# Fitting a nanobody to a strand edge and a helix

How can one binder satisfy exposed backbone groups, oily side chains and scattered charges all at once? That is the problem posed by our target, a dinitrogenase iron-molybdenum cofactor biosynthesis domain-containing protein from the Bacteroidota/Chlorobiota group, at a site where a strand runs beside a helix. All structures and binding changes here are computed, and none is confirmed by measurement.

Target sequence: MKIAITATGNSLNSKVDSRFGRCSYFAVYDMDENQTKFIKNPNKEAAEGAGPAAVQLIAKQGVTQIISGEFGGKAKSILEDLNIQMIMLNGPEKSIQEVLDLMAINK

Starting nanobody: EVQLVESGGGLVQPGGSLTLSCAASGSTFSDLRFAWYRQAPGKKRELVAGIFEDSSAAYMDSVKGRFTISRDNAKNSVYLQMNSLRAEDTAVYYCAALDKAGGISVYWGQGTLVTVSS

Numbering runs sequentially along each chain, without an antibody scheme. Mutations are always in the binder, and each variant is compared with the template, the best design so far.

## S to G at position 56

Q: S56, in CDR2, lies against target G91 and P92 and hydrogen-bonds to target K94. Does glycine here weaken or strengthen the grip?

A: It strengthens the predicted grip, and this variant becomes the template. G56 only grazes target N90 and P92, while binder D54 now rests on that proline. Glycine may let the loop turn more comfortably.

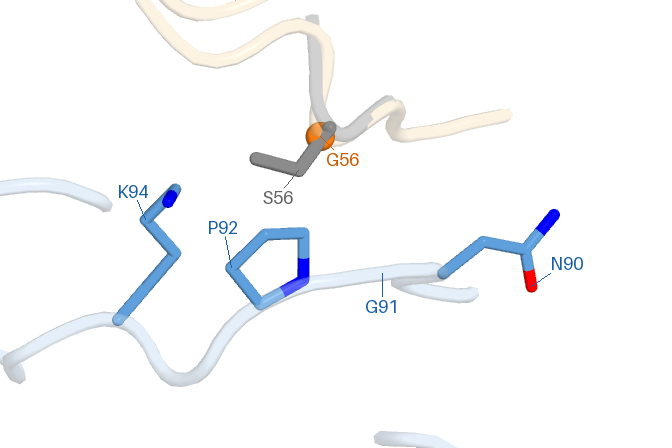
S to G at position 56, with the old side chain gray, the new residue orange, and target N90, G91, P92 and K94 blue. Here and below, any dashes link polar atoms that lie close in one sampled model; some don't hold up in repeat predictions, and the text doesn't count them.

## G to N at position 56

Q: G56 makes only glancing contact with target N90 and P92. Should asparagine here go into affinity maturation?

A: No, it is predicted to undermine binding, so G56 stays. N56 hydrogen-bonds to target E93 and leans on target K94. Serine and asparagine both offer hydrogen bonds yet trail glycine, suggesting that backbone freedom matters more here.

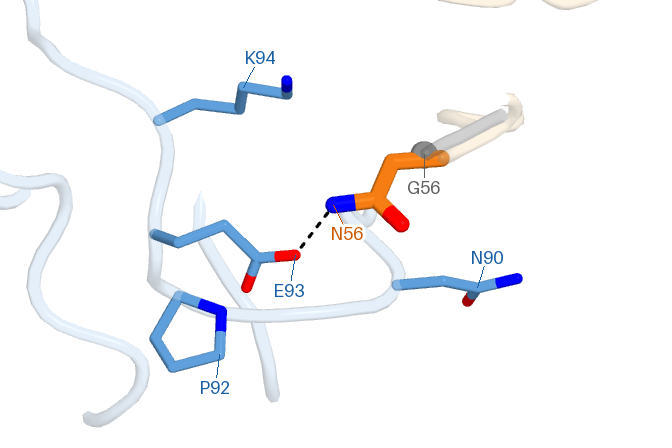
G to N at position 56, with target N90, P92, E93 and K94.

## R to G at position 33, S to G at 55, L to V at 98

Q: R33, in CDR1, forms salt bridges with target E98 and D101. S55, in CDR2, has no steady contact, and L98, in CDR3, touches target D101 and I105. With glycine, glycine and valine in their places, does the variant bind more tightly?

A: Yes, more tightly in the model, and all three mutations carry forward. G33 brushes target L102, G55 finds no steady partner, and V98 keeps target I105. Binder I104 gains contact with target D101, while binder R45 and M60 release target N106 and Q85, respectively. Less bulk may let the surfaces settle together, but no single mutation can take the credit.

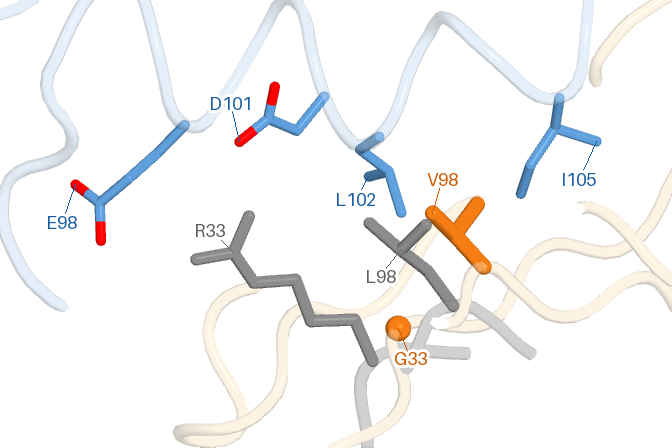
L to V at position 98 and R to G at position 33, with target E98, D101, L102 and I105.

## D to N at position 54, A to H at 57, V to N at 98

Q: In CDR2, D54 touches target P92 and forms a salt bridge with target K94, while A57 pairs backbones with target N90. V98 rests on target I105. Do asparagine, histidine and asparagine, respectively, weaken or strengthen the grip?

A: They weaken the predicted grip, and the template stands. N54 hydrogen-bonds to target K94 and E98, H57 keeps the backbone pairing, and N98 bonds to the backbone of target D101 while still touching I105. Binder F52 loses target E98, and binder I104 loses target D101. A polar amide beside the oily helix face may be costly, though the effects cannot be separated.

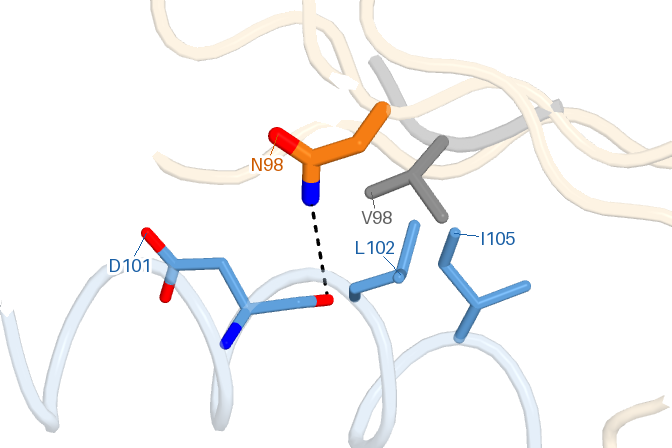
V to N at position 98, with target D101, L102 and I105.

## F to P at position 52

Q: F52, in CDR2, nestles among target L89, K94, E98, V99 and L102. Should proline here go into affinity maturation?

A: No, it is predicted to undermine binding severely, and F52 stays. The modelled complex is too uncertain to read contacts from. Proline probably both vacates the aromatic ring's space and strains the backbone.

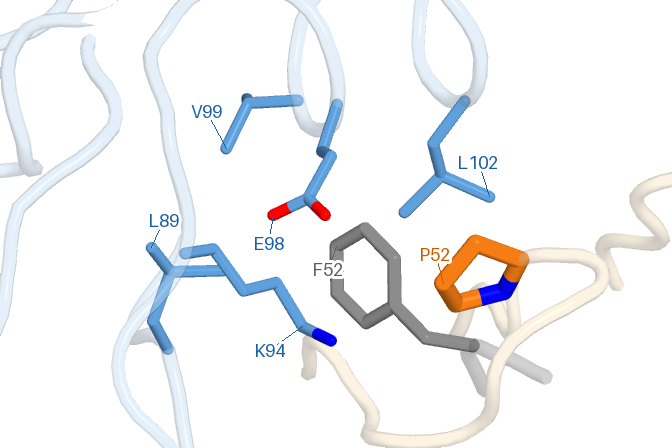
F to P at position 52, with target L89, K94, E98, V99 and L102.

## A to G at position 57

Q: A57 shares a backbone hydrogen bond with target N90. Does the glycine variant bind more tightly than the template?

A: No, it is expected to bind about as tightly, so A57 remains. G57 keeps that bond and adds another to the same residue. The methyl group appears dispensable.

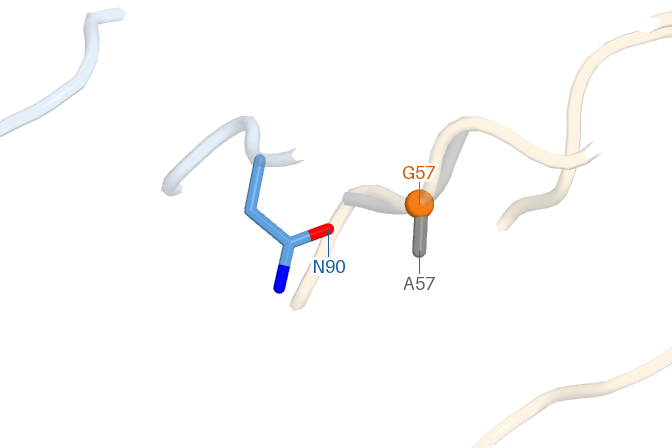
A to G at position 57, with target N90.

## F to D at position 52

Q: F52 contacts target L89, V99 and L102, along with the charged K94 and E98. Does aspartate weaken or strengthen the grip?

A: It greatly weakens the predicted grip and is set aside. No reliable binding arrangement emerges. A short carboxylate would presumably be poorly solvated among these hydrocarbons, and target E98 might repel it.

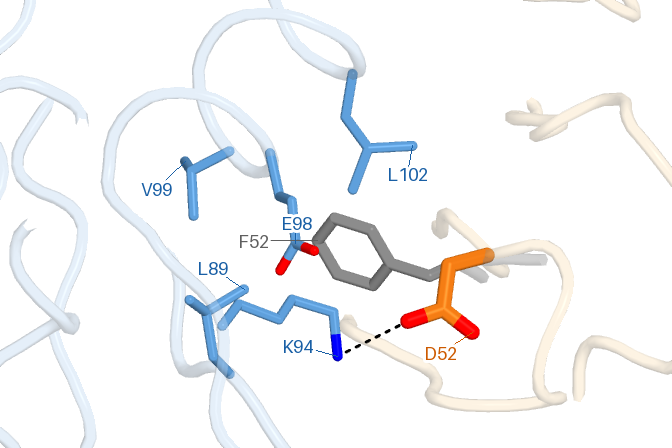
F to D at position 52, with target L89, K94, E98, V99 and L102.

## F to I at position 52

Q: The F52 ring reaches from target L89 to the helix bearing V99 and L102. Should isoleucine here go into affinity maturation?

A: No, computed binding falls sharply, and the template is unchanged. The binder cannot be placed with confidence. Hydrophobicity alone seems insufficient, perhaps because a shorter, branched side chain cannot imitate a flat ring.

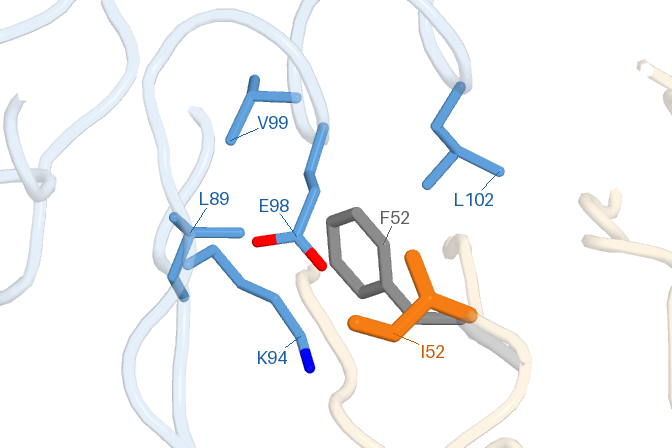
F to I at position 52, overlaid on the template's pose, with target L89, K94, E98, V99 and L102.

## I to P at position 51

Q: I51, in CDR2, just skims target L102. Does the proline variant bind more tightly?

A: No, far less tightly by prediction, so I51 stays. P51 has no steady target contact. Binder F52 loses target E98 and binder I104 loses target D101, although binder R45 and A57 gain hydrogen bonds. These small shifts hardly explain so large a loss. Proline, lacking an amide hydrogen, may disrupt the strand supporting F52.

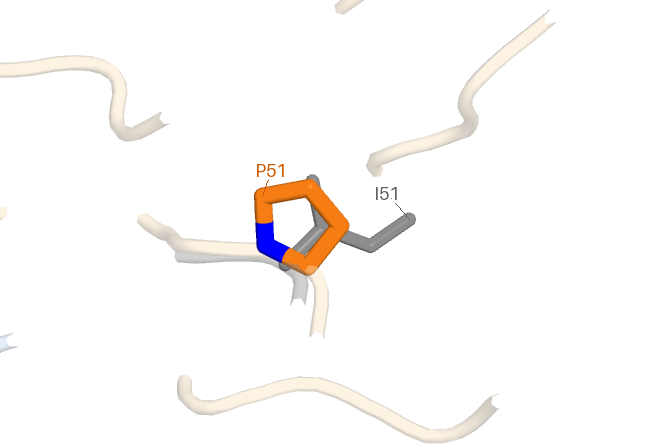
I to P at position 51, with no target residue near enough to draw.

## A to L at position 58

Q: A58, in CDR2, scarcely reaches target I87, M88 and L89. Does leucine weaken or strengthen the grip?

A: It strengthens the modelled grip and joins the template. L58 presses against target I87, L89 and L102, and binder Y37 gains a hydrogen bond to target N106. The longer side chain likely fills hydrophobic space between strand and helix.

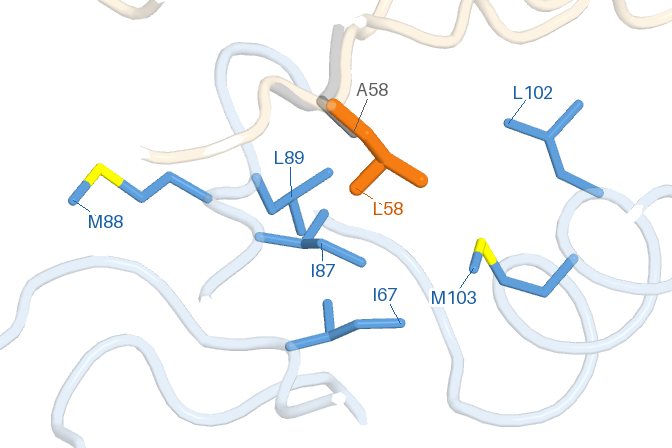
A to L at position 58, with target I67, I87, M88, L89, L102 and M103.

## D to S at position 54

Q: D54 rests on target P92 and pairs its charge with target K94. Should serine here go into affinity maturation?

A: It is optional, since predicted binding is essentially unaffected, and the template keeps D54. Both S54 and the backbone of binder G55 hydrogen-bond to target K94, which may offset the lost salt bridge.

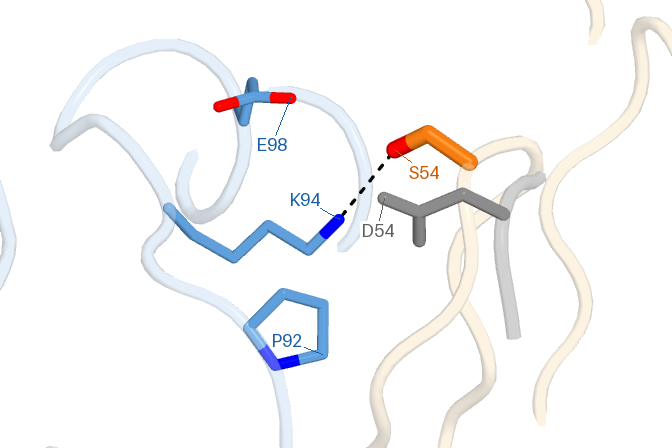
D to S at position 54, with target P92, K94 and E98.

## A to L at position 57

Q: A57 holds target N90 backbone to backbone. Does the leucine variant bind more tightly?

A: No, about as tightly in the model, and A57 stays. The backbone bond persists. Binder Y37 shifts its hydrogen bond from target N106 to the backbone of target L102, binder R45 picks up target N106, and binder A96 loses target I105. With glycine and leucine both tolerated, side-chain size seems unimportant here.

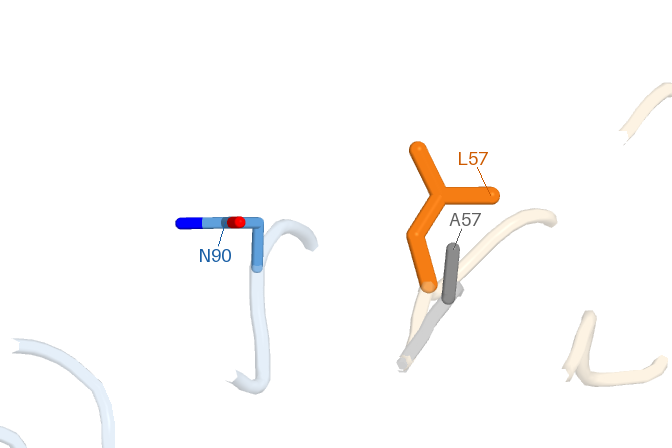
A to L at position 57, with target N90.

## F to V at position 52

Q: In the current template, F52 still sits among target L89, K94, E98, V99 and L102. Does valine weaken or strengthen the grip?

A: It weakens the predicted grip drastically, so F52 remains. V52 reaches target K94 and L102 but misses L89, E98 and V99. Binder Y37 also loses its bond to target N106, and binder I104 leaves target D101. As with the other replacements here, the likely problem is losing the ring's broad surface.

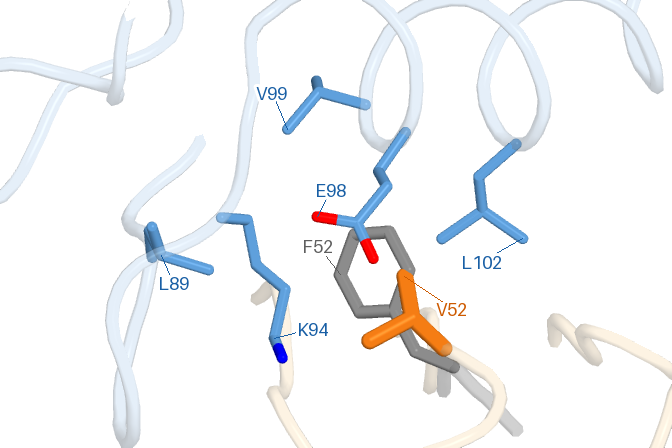
F to V at position 52, with target L89, K94, E98, V99 and L102.

## Y to I at position 59

Q: Y59, in CDR2, pairs its backbone with that of target M88. Should isoleucine here go into affinity maturation?

A: It is optional, as computed binding hardly moves, and Y59 stays. I59 makes the same hydrogen bond, which apparently needs no aromatic side chain.

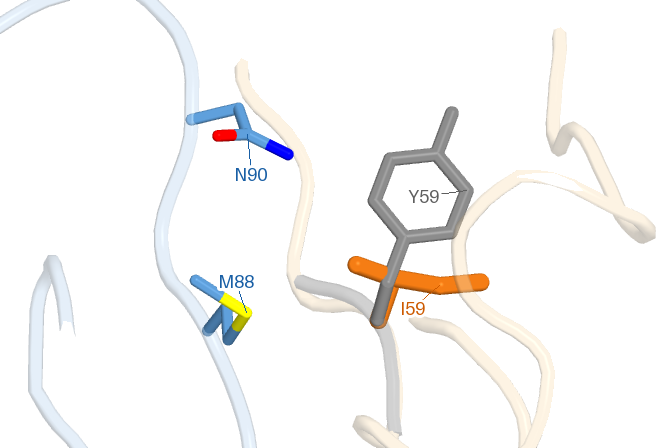
Y to I at position 59, with target M88 and N90.

## K to L at position 100

Q: K100, in CDR3, lies along target D101 and forms a salt bridge with it. Does the leucine variant bind more tightly?

A: No, predicted affinity is about the same, and K100 remains. L100 touches target D101 without the charge pair, and binder Y37 loses its bond to target N106. The salt bridge may earn little more than it costs in displaced water.

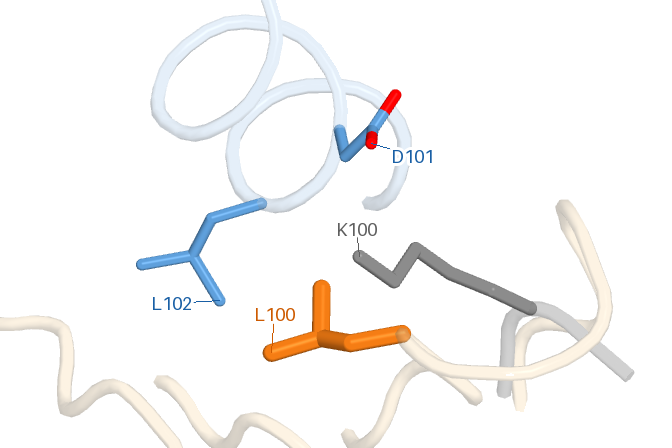
K to L at position 100, with target D101 and L102.

## Y to L at position 59

Q: Y59 meets target M88 through a backbone hydrogen bond. Does leucine weaken or strengthen the grip?

A: Neither, the predicted grip is essentially unchanged, and the template stands. L59 preserves the bond as isoleucine does, again suggesting that the main chain does the work.

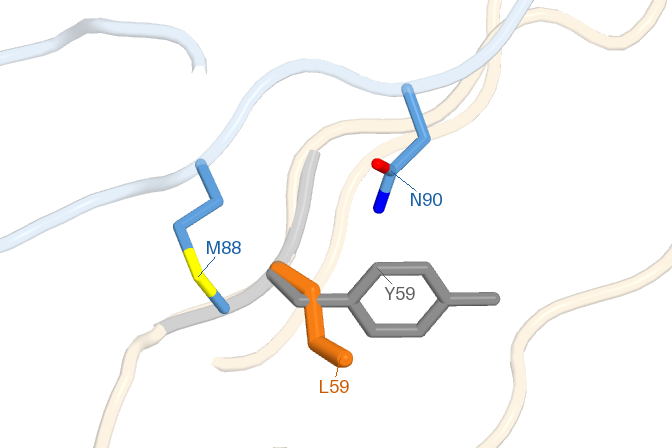
Y to L at position 59, with target M88 and N90.

## What this target wants

The best design is the variant that adds A to L at position 58, inheriting G33, G55, G56 and V98. It is predicted to bind far better than the start, with a confidently modelled interface.

Final nanobody: EVQLVESGGGLVQPGGSLTLSCAASGSTFSDLGFAWYRQAPGKKRELVAGIFEDGGALYMDSVKGRFTISRDNAKNSVYLQMNSLRAEDTAVYYCAAVDKAGGISVYWGQGTLVTVSS

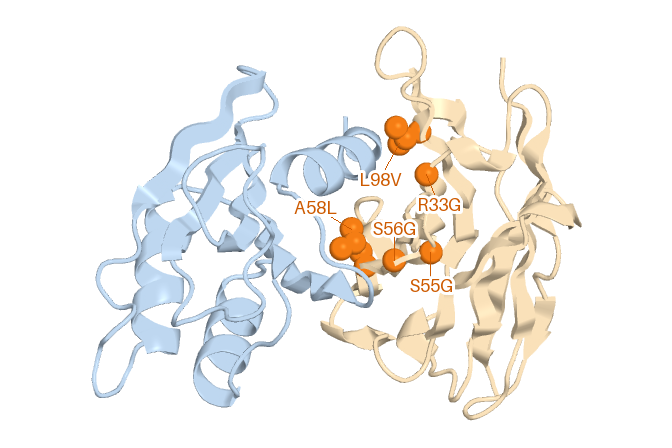
The final complex, with the target pale blue, the binder pale orange, and side chains that differ from the start as orange spheres.

The predictions favor a hydrophobic center, with phenylalanine at binder position 52 and leucine at 58 covering the surface around target L89 and L102. Beside it, binder positions 57, 59 and 61 pair backbones with target N90, M88 and M86, and the side chains at 57 and 59 have some freedom. Binder Y37, V98, V106 and W108 surround target I105, though their individual contributions are untested.

The predictions also favor glycine at position 56 and, as a group, smaller residues at 33, 55 and 98. The salt bridges from binder D54 and K100 each appear replaceable. What they discourage is proline at 51 or 52, a charged or smaller branched residue at 52, and the combination of N54, H57 and N98.